# Side-chain chemistry at a minibinder interface with ribosomal protein bL9

A protein surface that mixes exposed hydrophobic side chains with lysines and carboxylates poses a double problem: a binder must cover the nonpolar parts without stranding the charges beside them. The target here, large ribosomal subunit protein bL9 from an unclassified Candidatus Gracilibacteria organism, offered such a surface to a 94-residue helical minibinder. All structures were predictions, and every effect on binding was computed from them rather than measured.

Target sequence: MKKISIELLQDVAHMGRKGDIIEVSSAQARNSLIPKKIAIEVTPERLKKLEQDKKRAQDQARERLEKAFDIQKTLENQEFHFSLKGKNGKIFGGLGEHEIISAIDKKFHIHFEKRDIKLPNKTHIKTTGRHLVYIHITHDTIAKIFIEITIDEK

Starting binder: DEELARELARAVEEYFRGNSPSPRYLREYMAEFLMERLRERLGEDIEEYELMYNAIQVAKEAFKEMGIKLSVVEIHELAEAIAREMRREARRRQ

Predicted complex (target, then binder):
Amino acid sequence: MKKISIELLQDVAHMGRKGDIIEVSSAQARNSLIPKKIAIEVTPERLKKLEQDKKRAQDQARERLEKAFDIQKTLENQEFHFSLKGKNGKIFGGLGEHEIISAIDKKFHIHFEKRDIKLPNKTHIKTTGRHLVYIHITHDTIAKIFIEITIDEK
Amino acid sequence: DEELARELARAVEEYFRGNSPSPRYLREYMAEFLMERLRERLGEDIEEYELMYNAIQVAKEAFKEMGIKLSVVEIHELAEAIAREMRREARRRQ
């Protein structure tokens, strides 16, 4: 099935918005979309330039995004164990962002700030067991880690 | 949520049935689908970072079901579409 690239001149349900470049069958383009002035065919020259511009923009952003993505892959589903002083299933003082930041730095040499660590219930962790914590690496890159806490009653 | 990812993949195929939507339009459709379904499954009071995390994971799995692997740039563009839908949803809930 042959496809050609067209530019939409108006919003089209199920296809795209005005100005979008999409691929459709040559039959759909030539028999419906172009004759009805819903779309125009994109010249080979324009298409080549658009592809070059897209690639250039992607290359400029890619290194930053790859670094964030690599950090996410490193952290995703990692477990950090803490043995802390406490009694009856409660730890003294709780476990906060600071301790988590330190553990990540020690193991991976990756540096986070307090605001990057999203604790359960937005408070210090005060109970034993397994706790899920989210790490904000960038606005759109988030890792899930697990904090395992046991009590040292001695 | 593997089941939700399969639902999303099927919904995308059915909604666009024989069309090749623009990448921007496809991401908008997926974001809208995910926002509706994830709040139902994870709770209406879910934090935005948790919702974003789950939406991205489900979308990536849905694309995998369709035989597509996203670049890091495409994942970023998807996240931006999800964020825009979160803002639209917040306005509708007022």

In the starting model, binder helices 1 and 2 and their connecting loop met an N-terminal patch around target His14 and Met15. Helix 3 lay on the strands carrying target Tyr134 and Ile142, while helix 4 reached target Leu65, Phe69 and Asp140. Each mutant was built on, and compared with, the best design so far. All swaps were in the binder.

## The N-terminal patch and the strand face

S20N/Y53R ranked far lower than the starting design. Binder Tyr53, in helix 3, had packed against target Tyr134, Ile142 and Lys144 and hydrogen-bonded to target Glu76. Arginine held no steady contact there, and the neighbouring binder residues Glu50 and Met52 lost their packing. In the loop, Asn20 lacked the serine's hydrogen bond to target Lys3. The missing aromatic ring was a plausible cause, although the swaps were not separated.

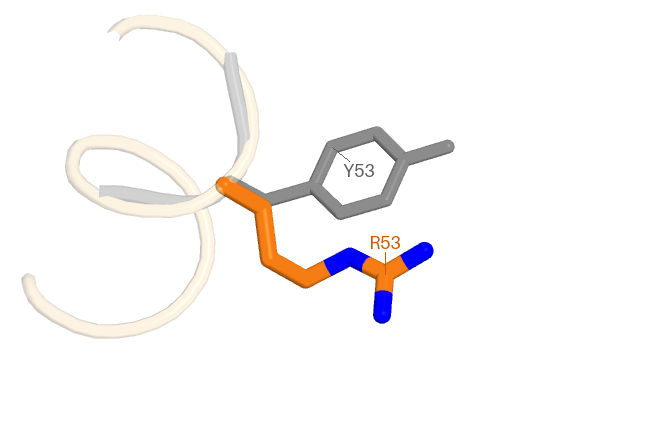
Y53R, with the old binder laid onto the new pose and no target residue near enough to draw; close-ups show old side chains in gray, new ones in orange and target residues in blue. In every panel, a dashed line is a polar contact in that particular model; only those that persist from model to model count as bonds in the text.

With Y25F/I56K/K60V/H76K, the modelled interaction became weaker. Binder Tyr25, in helix 2, had lain along target residues 14 to 17 and hydrogen-bonded to the His14 backbone. Phenylalanine, lacking the hydroxyl, made no steady contact, and the nearby binder loop lost contacts too. Binder Lys56 gained a backbone hydrogen bond and Lys76 a salt bridge, both with target Asp140, while Val60 gave up a marginal contact with target Phe69. The new polar bonds apparently did not offset the losses.

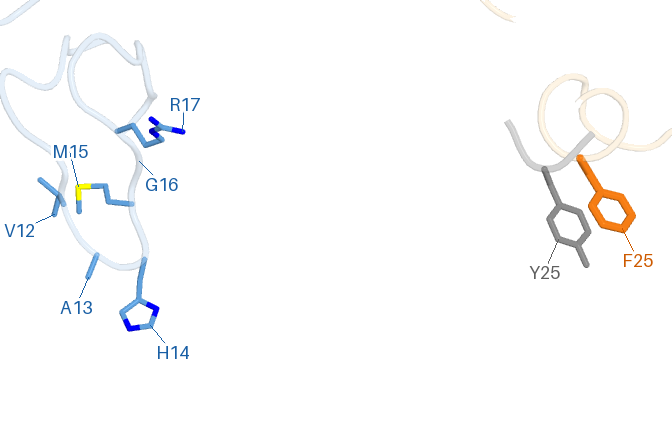
Y25F beside target Val12 through Arg17.

F16Q/P21Y dropped far down the ranking. Binder Phe16 in helix 1 had rested on target His14, and Pro21 in the loop on target Met15. The mutant could not be placed reliably, so its contacts offered no explanation. Replacing a hydrophobic ring and a loop-stiffening proline may have disturbed the binder's own shape.

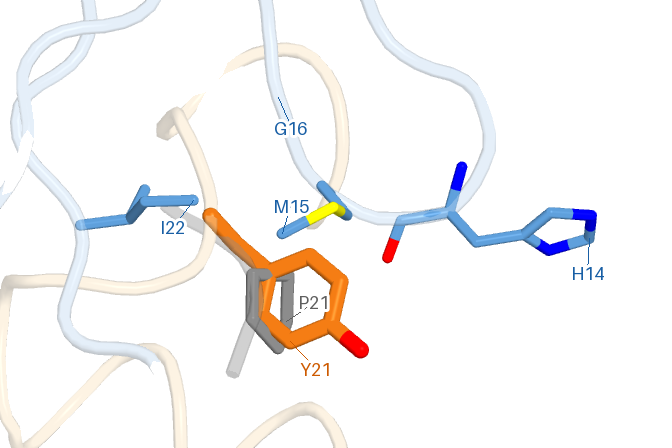
P21Y laid onto the earlier design's pose, near target His14, Met15, Gly16 and Ile22.

Y15F/P21Y/E50F/N54D also ranked much lower. Besides replacing the proline, it altered binder Tyr15, which had contacted target His14, and the helix 3 residues Glu50 and Asn54, which had respectively packed against and grazed target Tyr134. No dependable binding geometry emerged. P21Y was shared with the previous mutant, making it a suspect, but it was never tested alone.

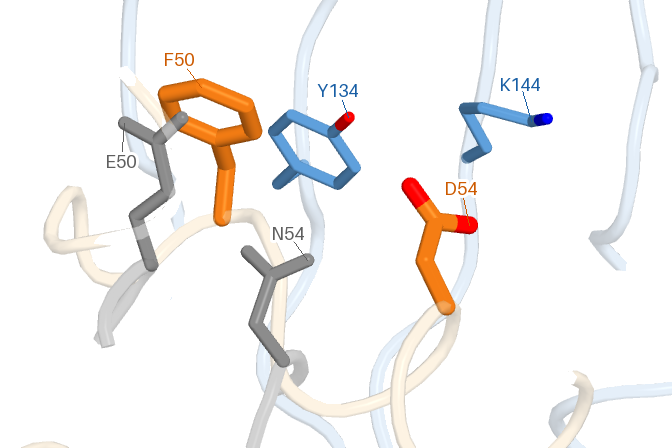
E50F/N54D near target Tyr134 and Lys144.

## Helix 4 and the target helix

Y15K/V72G made the modelled interaction much weaker. Binder Lys15 kept the tyrosine's packing and backbone hydrogen bond with target His14, although binder Asn19 left target Met15. Binder Val72 had sat against target Leu65, Glu66 and Phe69, whereas glycine only brushed the leucine and phenylalanine. Glycine offers no side chain and tends to destabilize helices, so it was the likelier culprit.

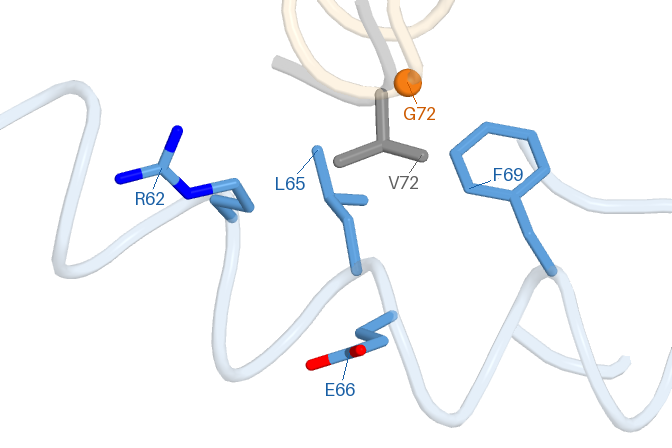
V72G facing target Arg62, Leu65, Glu66 and Phe69.

R24E/Y25T/E50L/V72M ranked higher and became the best design so far. Binder Met72 engaged the same target residues as valine, perhaps fitting them better with its longer, flexible chain, and Leu50 took over the glutamate's packing on target Tyr134. In helix 2, Glu24 lost the arginine's salt bridge to target Asp20, and Thr25 lost the tyrosine's contacts. The pose shifted, and binder Tyr15 and Phe16 left target His14. The N-terminal patch thus seemed dispensable in this pose, though no single swap could be credited. All four were carried forward.

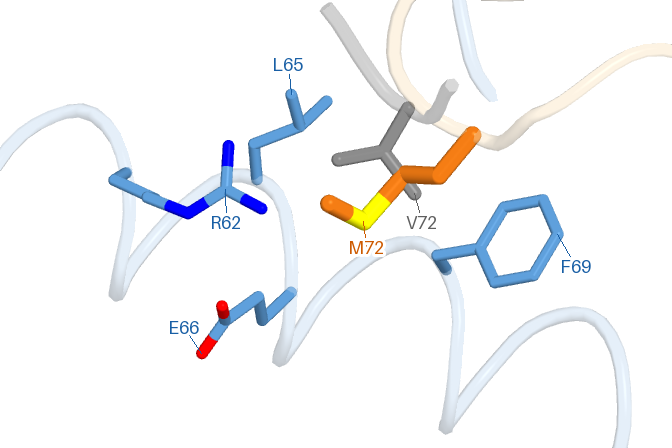
V72M facing target Arg62, Leu65, Glu66 and Phe69.

L50V/Y53E/M72V/V73Y fell far below this new reference. It shortened the binder side chains facing target Tyr134 and Phe69, enlarged the peripheral Val73 near target Arg62, and replaced the Tyr53 ring with a carboxylate. The pose was too uncertain to interpret. In the earlier geometry, binder Glu53 would have faced target Glu76, suggesting charge repulsion on top of lost packing.

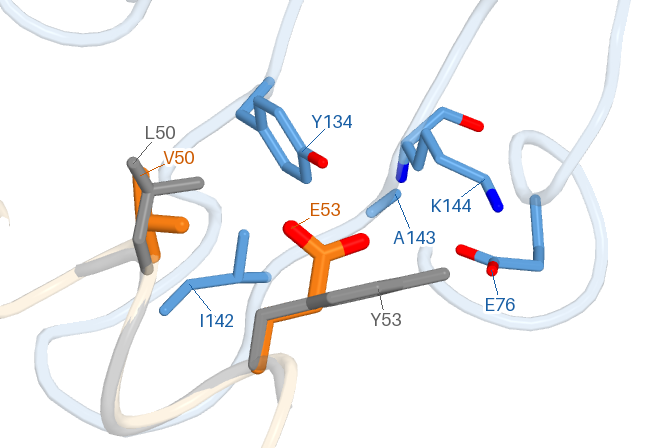
L50V/Y53E laid onto the earlier design's pose, with target Glu76, Tyr134, Ile142, Ala143 and Lys144.

For E36N/L50E/M72G/E80S, the modelled interaction weakened sharply. Binder Gly72 made a backbone hydrogen bond to target Glu66 but lost the methionine's packing. Binder Glu50 still lay on target Tyr134, position 36 stayed out of contact, and Ser80 gave up the glutamate's hydrogen bond to target His139. As with the earlier glycine, uncovering target Leu65 and Phe69 was the most plausible cost.

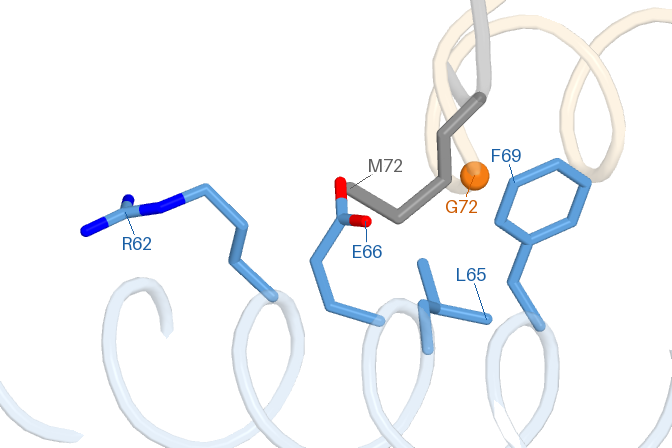
M72G opposite target Arg62, Leu65, Glu66 and Phe69.

## The Asp140 loop and Tyr134

A79Q/E80S strengthened the modelled interaction, and both helix 4 swaps were kept in the best design so far. Binder Ala79 had simply packed against target Asp140. Glutamine retained that contact and added hydrogen bonds to the Asp140 backbone and to target Thr141. Binder Ser80 made no steady contact, giving up the bond to target His139 but removing a negative charge from beside Asp140. Either the new bonds or the relief of repulsion could have helped.

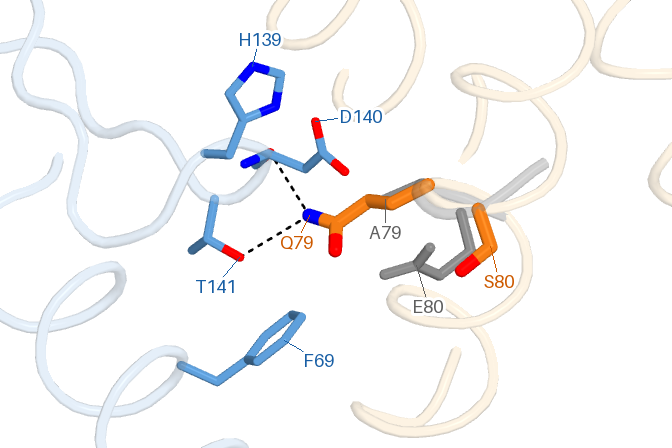
A79Q/E80S with target Phe69, His139, Asp140 and Thr141.

E36R/L50E left the ranking essentially unchanged and was not adopted. Binder position 36, in helix 2, made no steady contact with either charge. Binder Glu50 packed on target Tyr134 as leucine had, presumably through its methylene groups. Leucine therefore did not appear essential there.

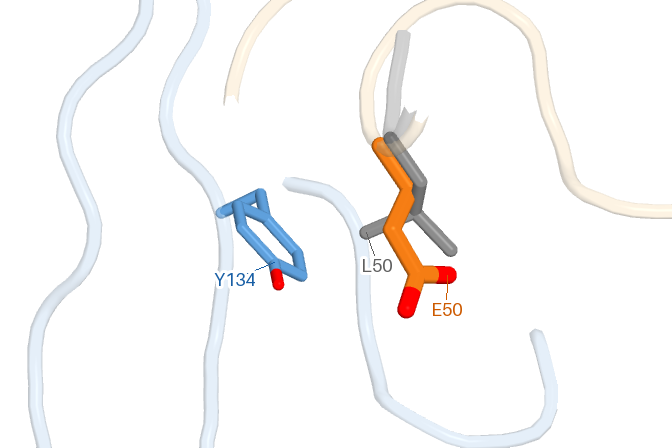
L50E against target Tyr134.

A much lower rank followed Y49W/Y53F/Q79N/A83Q. Binder Tyr49, in helix 3, had packed against target Lys118, Tyr134 and His136, and tryptophan added bulk there. Binder Phe53 lacked the hydroxyl suited to target Glu76, Asn79 shortened the reach toward target Thr141, and Gln83 enlarged a residue that had only skimmed target Asp140. With no credible pose, the loss could not be apportioned, but preserving aromatic and amide character had not been enough.

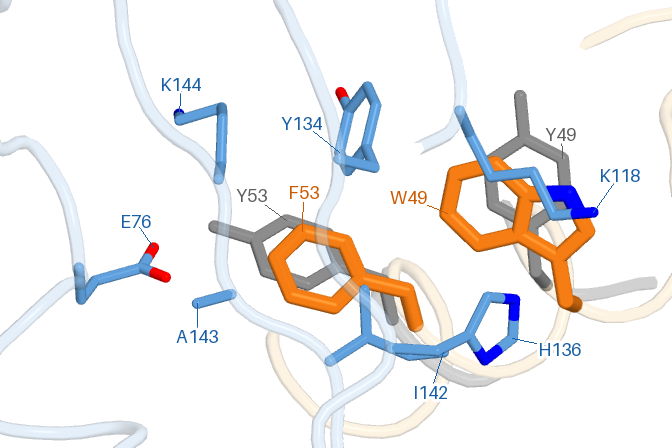
Y49W/Y53F laid onto the earlier design's pose, with target Glu76, Lys118, Tyr134, His136 and Ile142 through Lys144.

Y49V/Q79K likewise ranked far lower. Valine was probably too small to span target Lys118, Tyr134 and His136 as binder Tyr49 had. Lysine might have complemented target Asp140, but its amine can only donate hydrogen bonds, whereas the glutamine amide can also accept them. Both readings remained conjecture because the mutant's placement was unreliable.

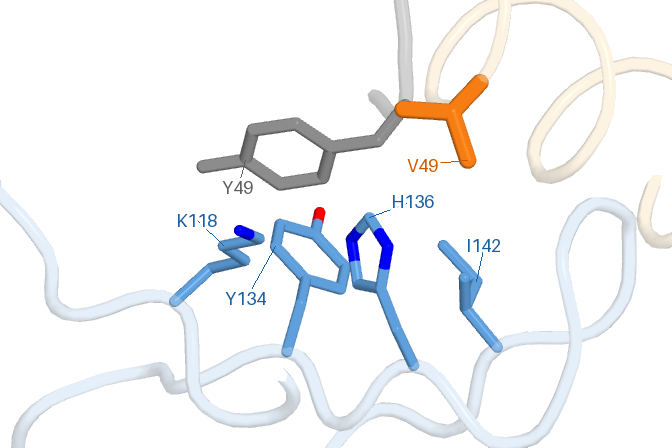
Y49V near target Lys118, Tyr134, His136 and Ile142.

## Helices 3 and 4 and the charged rim

The modelled interaction was far weaker for Y29F/M52K/M72E/Q79A. Binder Glu72 still packed on target Phe69, but it lost Leu65 and brought its charge close to target Glu66 and Asp70. Binder Lys52 traded the methionine's packing on target Asp140 and Ile142 for a hydrogen bond to the target His139 backbone. Binder Ala79 lacked the glutamine's hydrogen bonds, and position 29 remained off the interface. Lost hydrophobic cover, repulsion and missing bonds could all have contributed.

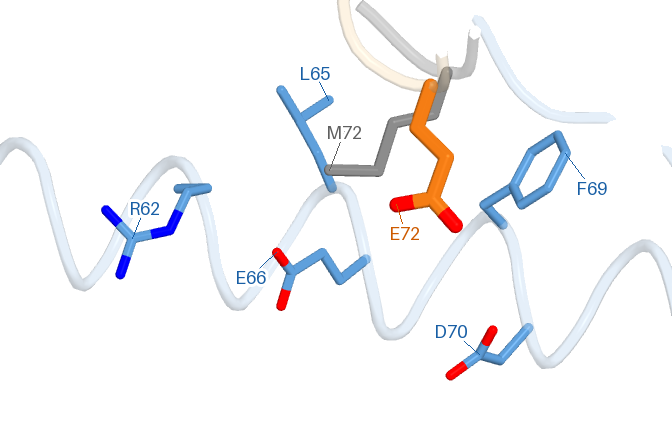
M72E among target Arg62, Leu65, Glu66, Phe69 and Asp70.

E47W/L50Q ranked well below the best design so far, a large loss. Binder Glu47, in the loop before helix 3, had formed a salt bridge with target Lys122. Tryptophan instead packed on target Lys118, Leu119, Pro120 and Tyr134. Binder Gln50 stayed on that tyrosine, Tyr49 gained contact with target Ile142, and Met52 lost it. Since position 50 had tolerated glutamate, the swap at 47 was the likelier cause: added packing seemed a poor substitute for the charge pair.

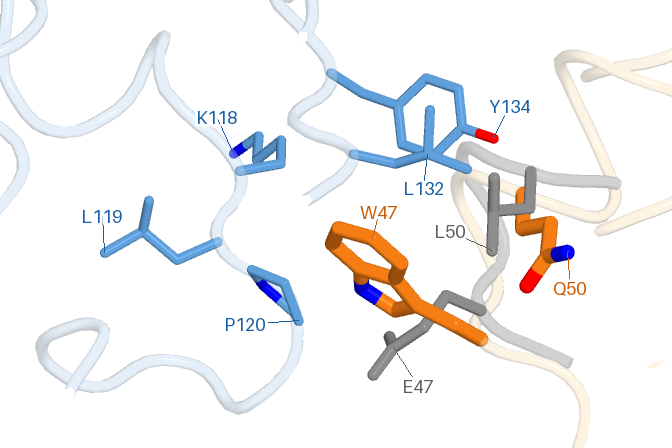
E47W/L50Q, with the old binder laid onto the new pose, near target Lys118, Leu119, Pro120, Leu132 and Tyr134.

Y53R/V73L greatly weakened the modelled interaction. The binder adopted a different pose, with Arg53 on target Leu65, away from the strands that Tyr53 had covered. Binder Leu73 landed on target Tyr134, whereas valine had grazed target Leu65. Arginine had now twice failed to hold the tyrosine's site, suggesting that the ring helped set the binder's orientation.

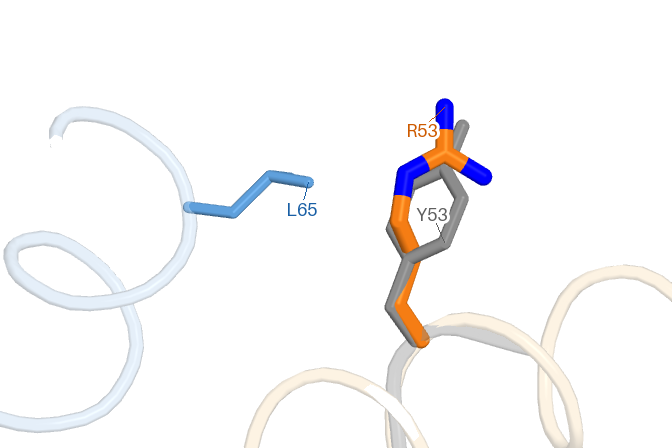
Y53R beside target Leu65, with the old binder laid onto the new pose.

R27L/E47D/Y49L/E61K ranked far lower. Binder Arg27 and Glu61 had made no steady target contact. Binder Asp47 kept the charge but had less reach toward target Lys122, and Leu49 removed the ring that had met target Lys118, Tyr134 and His136. No trustworthy pose was obtained, so the cause stayed unresolved.

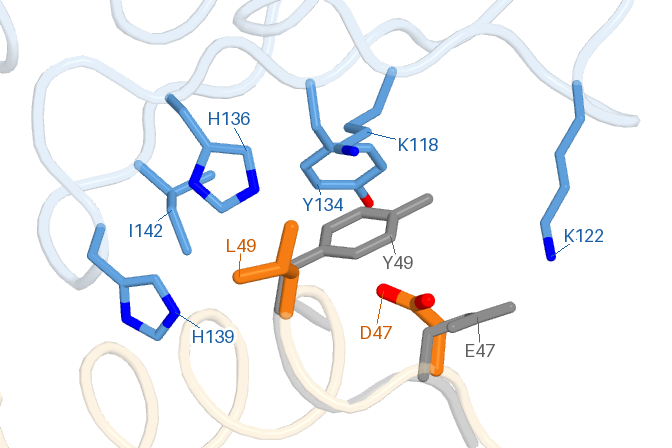
E47D/Y49L laid onto the earlier design's pose, with target Lys118, Lys122, Tyr134, His136, His139 and Ile142.

## The assembled interface

The best design overall carried R24E/Y25T/E50L/V72M/A79Q/E80S. It ranked far higher than the start, with a confidently predicted interface formed by helices 3 and 4 and the loop before helix 3.

Final binder: DEELARELARAVEEYFRGNSPSPETLREYMAEFLMERLRERLGEDIEEYLLMYNAIQVAKEAFKEMGIKLSMVEIHELQSAIAREMRREARRRQ

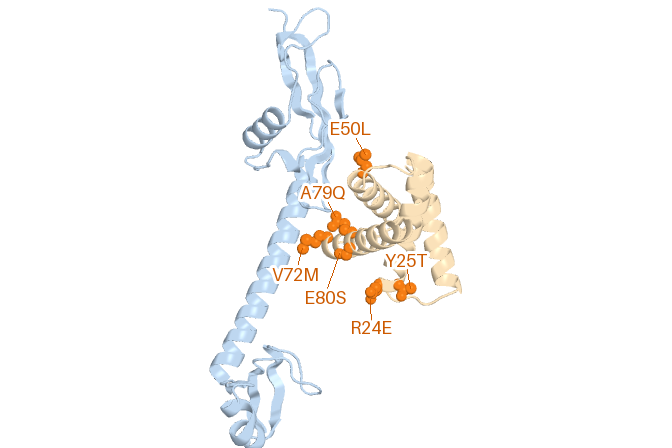
The whole final complex, with the target in pale blue, the binder in pale orange and side chains that differ from the start as orange spheres.

## What the target asks of a binder

The predictions favored cover of the target's strands and adjoining helix, with polar partners at the edges, while contact with the N-terminal patch proved optional. Because every mutant combined swaps, preferences at single positions remained inferences.

On the strands, the models favored tyrosine at binder position 49, against target Lys118, Tyr134 and His136, and at 53, covering target Tyr134 and Ile142 while bonding to Glu76. Binder Met52 added nonpolar packing on target Ile142, and position 50 accepted leucine or glutamate. On the target helix, a hydrophobic residue at binder position 72, methionine in the best design, covered Leu65 and Phe69, supported by binder Ile75 and His76. At the rim, the favored arrangement paired binder Glu47 with target Lys122, and binder Gln79 with target Asp140 and Thr141, beside an uncharged Ser80.

The predictions argued against replacing either helix 3 tyrosine, especially with a charged residue at 53, against glycine or glutamate at 72, and against trading the salt bridge at 47 for bulk.